A phenylalanine stands out on one strand of our target, a probable chorismate pyruvate-lyase from Pseudomonadota. It is the lone aromatic residue in a site that otherwise mixes aliphatic, polar and charged side chains. Here a script edits a 63-residue minibinder against this protein, always working from the best design so far. All the structures and shifts in binding come from computation, not from measurement.

Target sequence: MNAAQLSDWHPAPSSISPRARGWLQNRGSLTQLIQRRCCSEFSVKPVFQSLATVCDDELAVMNLRRDELALVREVYLYCGETPVVFAHSVVARKHLRGAWRSLIGLGNKSLGTVLFTNPVVKRTPLRFKKLTAAHPLFSRACRKLRVQPGNLWARRSLFTLHGQSILVTEVFLPSILELA

Starting binder: NESEEEEIIELLREMIENDFFISKEDAEYFVDKLLEVGDIDPPLYSRLMEMVEELYAERERRQ

Predicted starting complex, target first:
């Protein structure tokens, strides 16, 4: 298997159910979609917010060098007590003092709400990847799961404000297919 | 240098005051990483860790 096959993010997910496709390819606010389908209380639970190096397949997209630190934010989106999405976002450290400074005060608020309410923010097309244990985000996403699945579908896109980007990756957990 | 040091101090203070970090331990991790990659030196590291301790202690007293 060549490096391109392991690192590629694809314009469409393949071999998935219509229900899973409906979640993965929805271009609107994922937060709002979950809120509409969740019969319990929706919540955002941050689990990591600090400087870190990024995944190898994030370097080129974010124009980061291997040892360059970025601000990494990881949250679980919950419906009741069940995690349904693991979200992983990356901002270059230098851009925290620029266009994305307001993210410092985000707290427990959903990043999606901030991104979708600002009309100046531009978003790239969604790209998709089936994650396995070979991908570092897989084990991180699975930390709140009782049973580890064989794979998880993820999607990502860039959000850009004044030429400065945040990369948002959303890993869909098995329980999201059980929402209404 | 002094300009870069003041920027880092100001950034860390703002992050703590806005509850950016999930815990005090995550704020300490942030400072550790700055030292690890060579962005700060040991004197500034010590200064930042003292600031983390002081700011979190103050927040506990005010709650």
């Amino acid at each position: 298997m060549n490096a391109a096959q392991l690192s590629d993010w694809h314009p469409a997910p393949s071999s998935i159910s219509p229900r899973a496709r409906g979640w993965l390819q929805n271009r609107g606010s994922l937060t709002q979609l979950i809120q509409r389908r969740c019969c319990s209380e929706f919540s955002v639970k941050p689990v990591f917010q600090s400087l870190a190096t990024v995944c190898d397949d994030e370097l080129a997209v974010m124009n980061l060098r291997r040892d360059e630190l970025a601000l990494v934010r990881e949250v679980y989106l919950y419906c009741g007590e069940t995690p349904v999405v693991f979200a992983h976002s990356v901002v270059a450290r230098k851009h925290l003092r620029g266009a994305w400074r307001s993210l410092i005060g985000l707290g427990n608020k959903s990043l999606g709400t901030v991104l979708f309410t600002n009309p100046v923010v531009k978003r790239t097309p969604l790209r998709f990847k089936k994650l396995t244990a070979a991908h570092p985000l897989f084990s991180r996403a699975c930390r709140k799961l009782r049973v580890q699945p064989g794979n998880l579908w993820a999607r990502r896109s860039l959000f850009t404000l004044h030429g400065q980007s945040i990369l948002v990756t959303e890993v869909f957990l098995p329980s999201i297919l059980e929402l209404a | 240098n002094e300009s870069e040091e003041e920027e880092i101090i100001e950034l860390l203070r703002e992050m703590i005051e806005n509850d950016f970090f999930i815990s005090k331990e995550d704020a300490e991790y942030f400072v550790d990483k700055l030292l690890e990659v060579g962005d700060i030196d040991p004197p500034l590291y010590s200064r930042l860790m003292e600031m983390v301790e002081e700011l979190y202690a103050e927040r506990e007293r005010r709650q």

## Design 1: Ile22

Q: What happens when we edit isoleucine 22 to valine in the binder's loop?

A: Predicted binding is unchanged. Valine is one carbon smaller, but neither this design nor the starting one can be placed reliably on the target, so there are no contacts to compare.

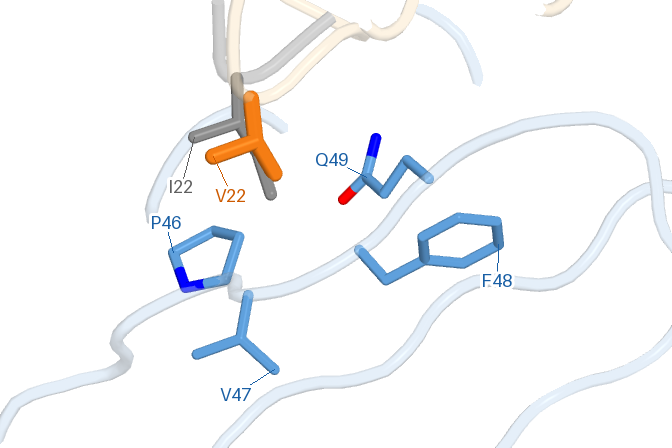
Isoleucine 22 to valine, with the old side chain in gray, the new one in orange, and target residues Pro46, Val47, Phe48 and Gln49 in blue. Dashes in these pictures mark polar contacts in a single prediction; some don't hold up in repeat predictions, and the text doesn't count them.

## Design 2: Tyr29

Q: How about tyrosine 29 to phenylalanine, in the binder's second helix?

A: The edit is predicted to be neutral. It removes a hydroxyl and keeps the ring, and the binder still has no settled position.

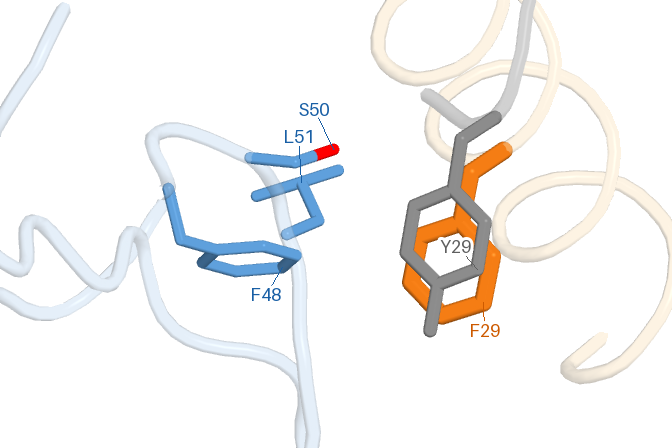
Tyrosine 29 to phenylalanine, with target residues Phe48, Ser50 and Leu51.

## Design 3: Glu10

Q: What does glutamate 10 to alanine do in the binder's first helix?

A: Predicted binding stays about the same. Removing this negative charge leaves the binder's placement uncertain.

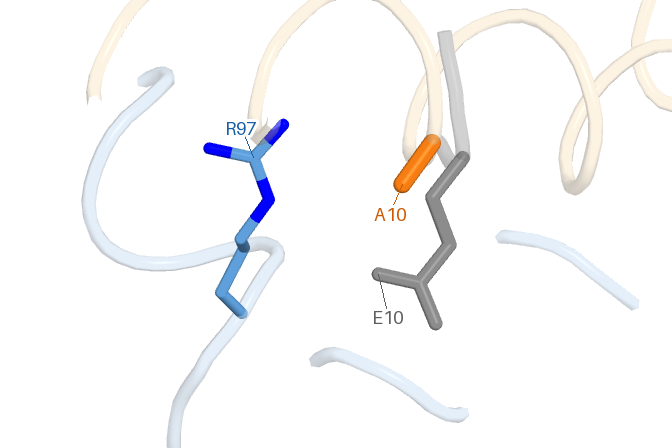
Glutamate 10 to alanine, with the target's Arg97.

## Design 4: Ile22

Q: Back in the loop, what comes of isoleucine 22 to histidine?

A: This design is expected to be a weaker binder. A polar ring may suit the position less than branched, greasy isoleucine or valine, but there are no dependable contacts to explain the result. The starting sequence remains the best design so far.

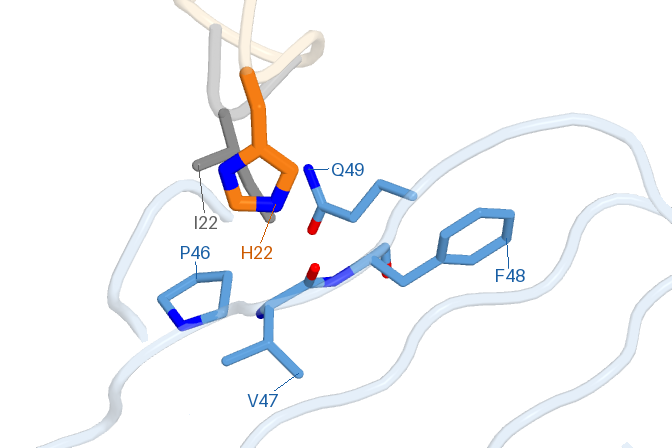
Isoleucine 22 to histidine, with target residues Pro46 through Gln49.

## Design 5: Leu11

Q: What follows from leucine 11 to glutamate, in the first helix?

A: Predicted binding is greatly improved. Where the leucine version had no clear placement, the binder now takes a definite position, with its Glu11 forming a salt bridge to Arg93 on a target helix.

Leucine has no way to pair with arginine's positive charge, whereas glutamate does, and that pairing plausibly helps orient the binder. This becomes the best design so far, and Glu11 is carried forward.

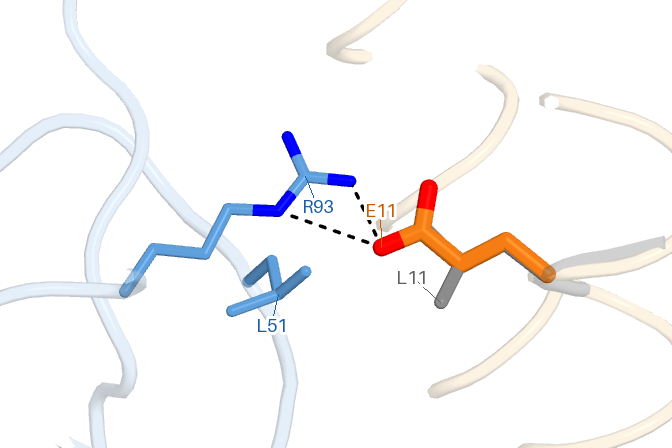
Leucine 11 to glutamate, with the old binder laid onto the new pose beside target residues Leu51 and Arg93.

## Design 6: Asn18

Q: Further along that helix, how does asparagine 18 to lysine fare?

A: It is predicted to be neutral. Neither side chain keeps up a contact with the target, so the added charge probably has no partner there. Asn18 stays.

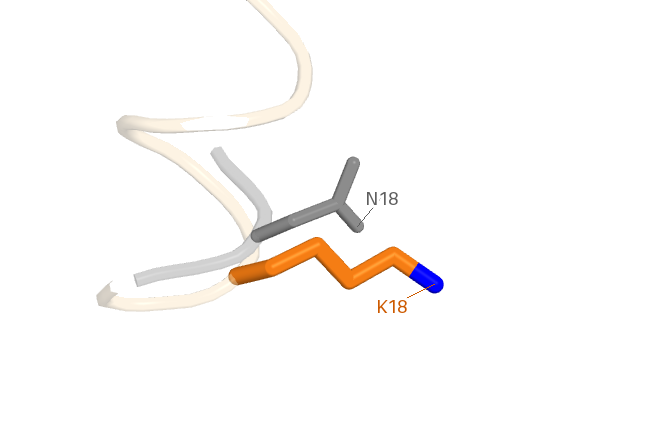
Asparagine 18 to lysine, with no target residue near enough to draw.

## Design 7: Asp26

Q: What is the effect of aspartate 26 to alanine, in the second helix?

A: The edit is predicted to weaken binding sharply. The binder's Asp26 rests against the target's Phe48 and Gln49 and hydrogen bonds to the Gln49 backbone. Alanine keeps only the bond from its own backbone to the target's Ser50.

A methyl group cannot hydrogen bond, so the binder likely loses a fastening to the strand. A new contact between its Ile22 and the target's Val47 does not compensate, and Asp26 stays.

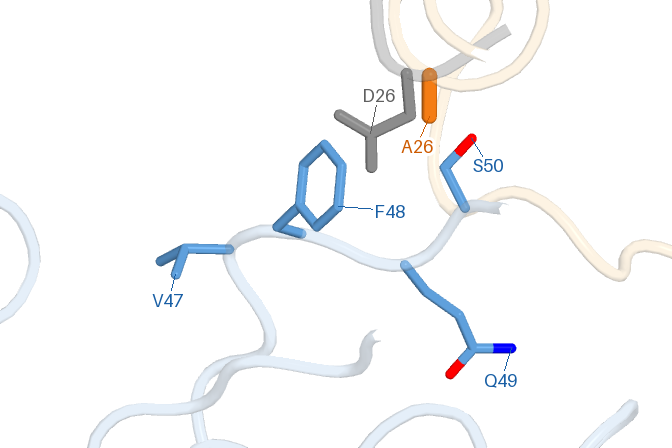
Aspartate 26 to alanine, with target residues Val47 through Ser50.

## Design 8: Lys33

Q: Two turns along the same helix, what about lysine 33 to glutamine?

A: This design is expected to be a stronger binder. Lys33 simply lies against the target's Leu69. Glutamine keeps that contact, also meets Ala52, and hydrogen bonds to both the backbone and the side chain of Thr53.

An amide can both donate and accept hydrogen bonds, which may suit this target loop better than lysine's charged tip. Gln33 joins Glu11 in the best design so far.

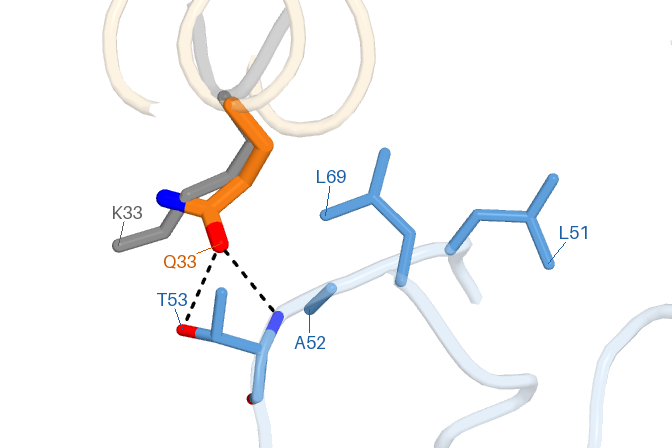
Lysine 33 to glutamine, with target residues Leu51, Ala52, Thr53 and Leu69.

## Design 9: Ile22

Q: With Glu11 and Gln33 in place, what does isoleucine 22 to valine do?

A: Predicted binding is again unchanged. Isoleucine touches the target's Pro46, Phe48 and Gln49, and valine keeps these while adding Val47. Either branched side chain seems to cover the patch adequately, and the edit is not kept.

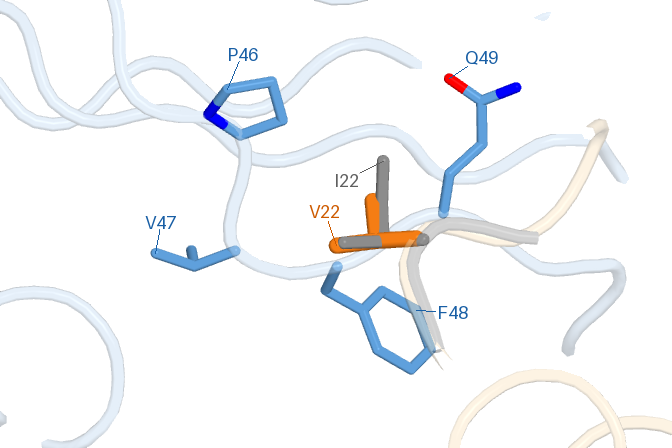
Isoleucine 22 to valine, with target residues Pro46, Val47, Phe48 and Gln49.

## Design 10: Phe30

Q: How does phenylalanine 30 to methionine play out in the second helix?

A: The edit is predicted to be neutral. Phe30 contacts the target's Leu51 and Leu69. Methionine keeps Leu51, gives up Leu69 and makes a backbone hydrogen bond to Ser50.

Elsewhere, the binder's Asp39 gains a salt bridge with the target's Arg93, while its Phe20 leaves Leu51 and its Gln33 loses the bond to the Thr53 side chain. Gains and losses may cancel, and Phe30 stays.

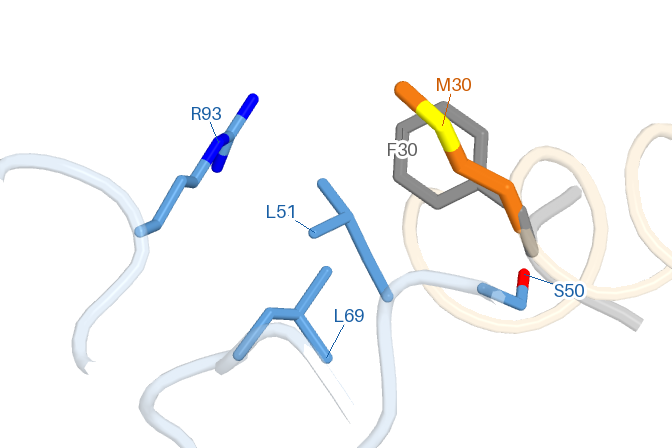
Phenylalanine 30 to methionine, with target residues Ser50, Leu51, Leu69 and Arg93.

## Design 11: Asp26

Q: What happens with aspartate 26 to asparagine?

A: Predicted binding holds steady. Asparagine reproduces aspartate's packing against the target's Phe48 and Gln49, along with the hydrogen bonds to Gln49 and Ser50. Set beside the alanine result, this suggests that shape and hydrogen bonding matter here more than charge. The best design so far keeps Asp26.

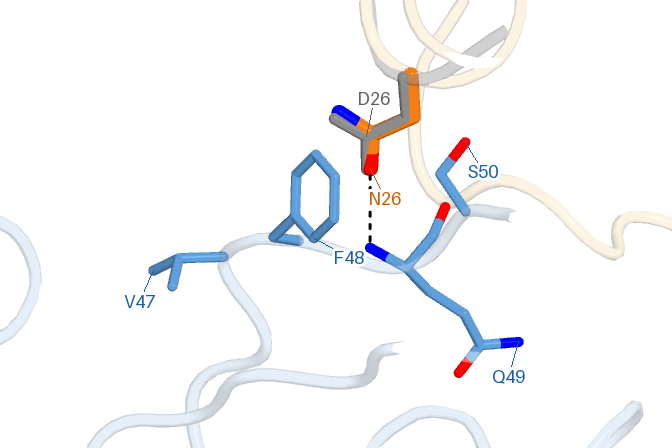
Aspartate 26 to asparagine, with target residues Val47 through Ser50.

## Design 12: Met15

Q: In the first helix, what comes of methionine 15 to phenylalanine?

A: The design is expected to bind about as well as before. Met15 touches the target's Leu51, and the larger ring reaches Ile104 too. The binder's Asp39 again pairs with Arg93, while its Gln33 lets go of the Thr53 side chain. The wider hydrophobic contact brings no net gain, so Met15 stays.

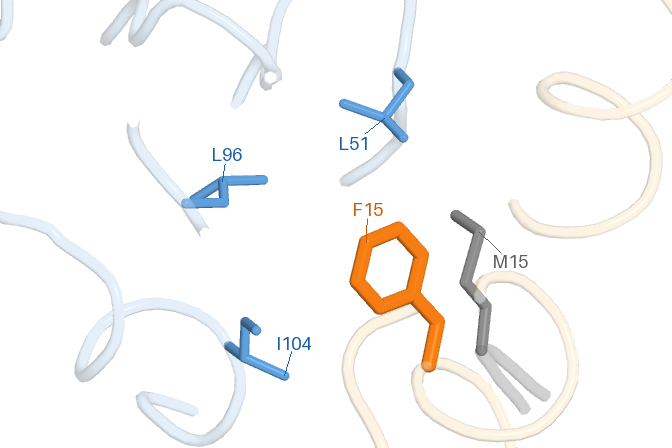
Methionine 15 to phenylalanine, with target residues Leu51, Leu96 and Ile104.

## Design 13: Phe21

Q: What does phenylalanine 21 to asparagine do in the binder's loop?

A: It is predicted to be strongly deleterious. Phe21 sits against the target's Ser50, and with asparagine the whole binder loses its reliable placement. That modest contact hardly explains so large an effect, so perhaps the ring also holds the loop in shape. The edit is dropped.

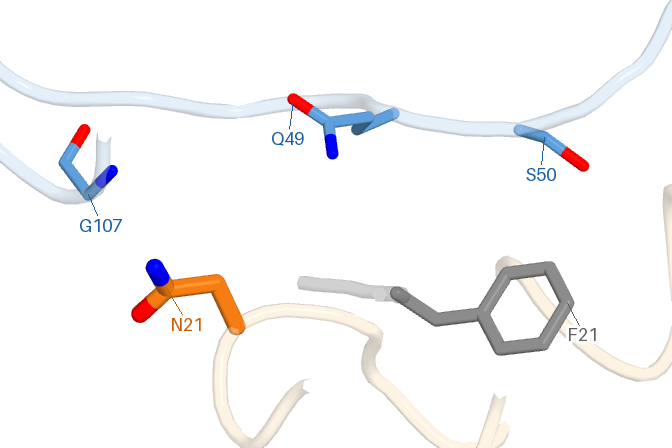
Phenylalanine 21 to asparagine, laid onto the earlier design's pose, with target residues Gln49, Ser50 and Gly107.

## Design 14: Leu34

Q: How does leucine 34 to methionine fare in the second helix?

A: Predicted binding is essentially unchanged. Leucine leans on the target's Leu69, whereas methionine only grazes it, suggesting that this contact contributes little. Leu34 is retained.

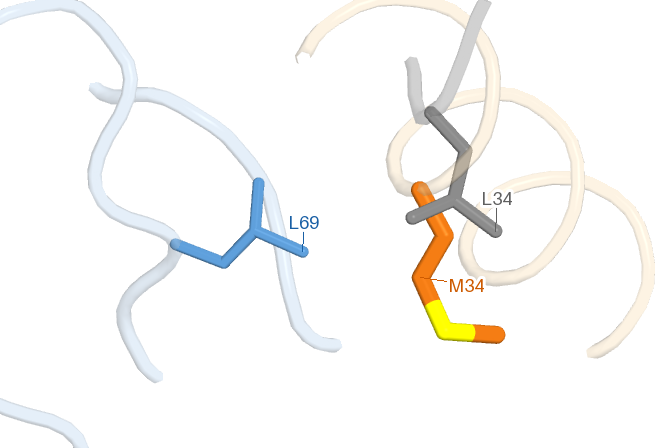
Leucine 34 to methionine, with the target's Leu69.

## Design 15: Tyr29

Q: What about tyrosine 29 to methionine?

A: Predicted binding is greatly reduced. Tyr29 spans the target's Phe48 and Ala52, but methionine reaches only Phe48. Other binder residues lose contacts too: Phe20 with Leu51, Phe30 with Leu69, and Gln33 with Ala52.

The broad, rigid ring may seat the helix in a way that a flexible chain cannot. A salt bridge from the binder's Asp39 to Arg93 appears without rescuing the design, and Tyr29 stays.

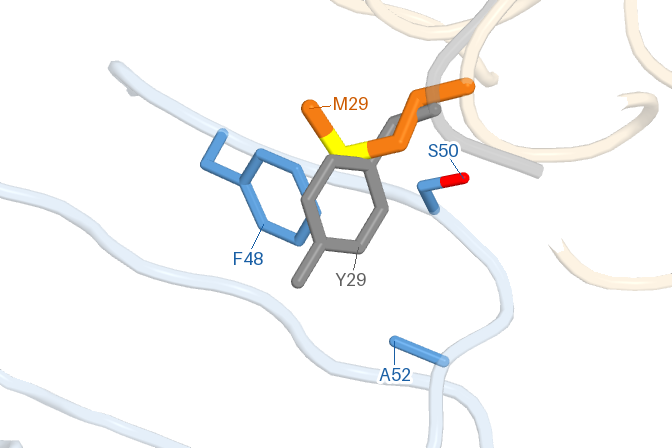
Tyrosine 29 to methionine, with target residues Phe48, Ser50 and Ala52.

## Design 16: Phe21

Q: What follows from phenylalanine 21 to alanine?

A: This design is expected to be a much weaker binder. Without the ring that met the target's Ser50, the binder's position is again uncertain. Polar asparagine and small, nonpolar alanine fare alike, which points to the missing bulk as the likely cause. Phe21 stays.

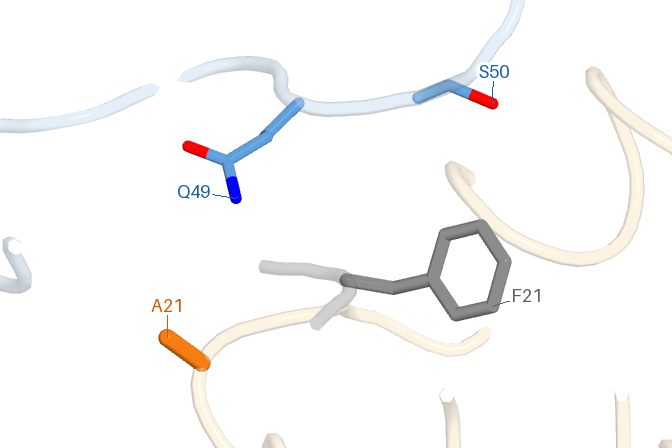
Phenylalanine 21 to alanine, laid onto the earlier design's pose, with target residues Gln49 and Ser50.

## Design 17: Tyr29

Q: What is the effect of tyrosine 29 to threonine?

A: The edit is predicted to weaken binding severely. Threonine touches the target's Ser50 in place of Phe48 and Ala52. The binder's Met15 loses Leu51 and its Phe20 loses Ser50 and Leu51, although its Ile22 picks up Val47 and its Gln33 picks up Leu51.

As with methionine, removing the ring seems to disturb packing well beyond this position, and the edit is not kept. Phenylalanine was neutral earlier, but in a binder with no settled position, so the hydroxyl's role remains open.

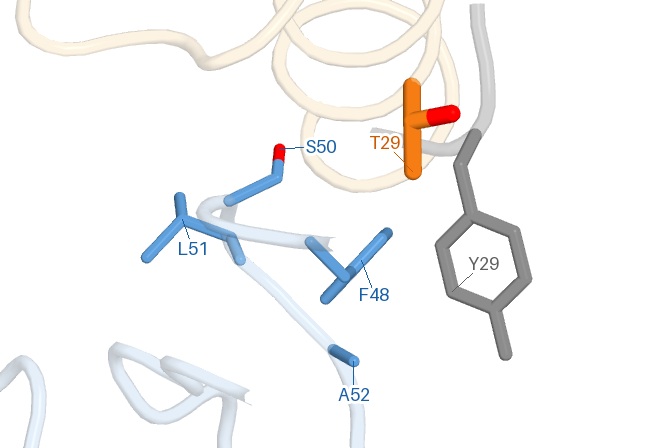
Tyrosine 29 to threonine, with target residues Phe48, Ser50, Leu51 and Ala52.

## What this target wants

The best design overall carries leucine 11 to glutamate and lysine 33 to glutamine. It has a confidently modelled interface and is expected to be a far stronger binder than the starting design.

Final binder: NESEEEEIIEELREMIENDFFISKEDAEYFVDQLLEVGDIDPPLYSRLMEMVEELYAERERRQ

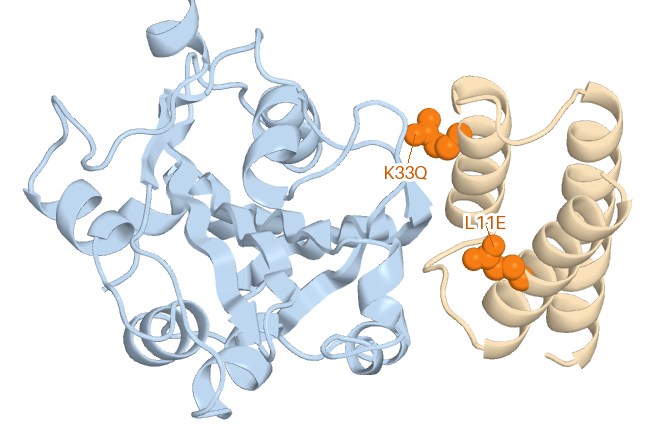
The final complex, with the target in pale blue, the binder in pale orange, and the edited Glu11 and Gln33 side chains as orange spheres.

The predictions favor a binder that covers the target strand from Pro46 to Ala52 with hydrophobic side chains and secures them with well-placed polar ones. On the binder, that means glutamate at 11 to pair with Arg93, glutamine at 33 to meet Ala52 and Thr53, and aspartate or asparagine at 26 to hydrogen bond to the strand's backbone.

They also favor aromatic rings at binder positions 21 and 29. The binder's Phe20 lies across Gln49, Ser50, Leu51, Leu71 and Ile104, and its Val37 meets Asp67 and Leu69, though no edit tests either. Positions 15, 22, 30 and 34 each tolerate the other hydrophobic side chain tried, without benefit.

The edits to avoid, by these predictions, are those that strip the ring from 21 or 29 or the hydrogen-bonding side chain from 26. Histidine at 22 is also disfavored, though it is tested only before the binder has a reliable position.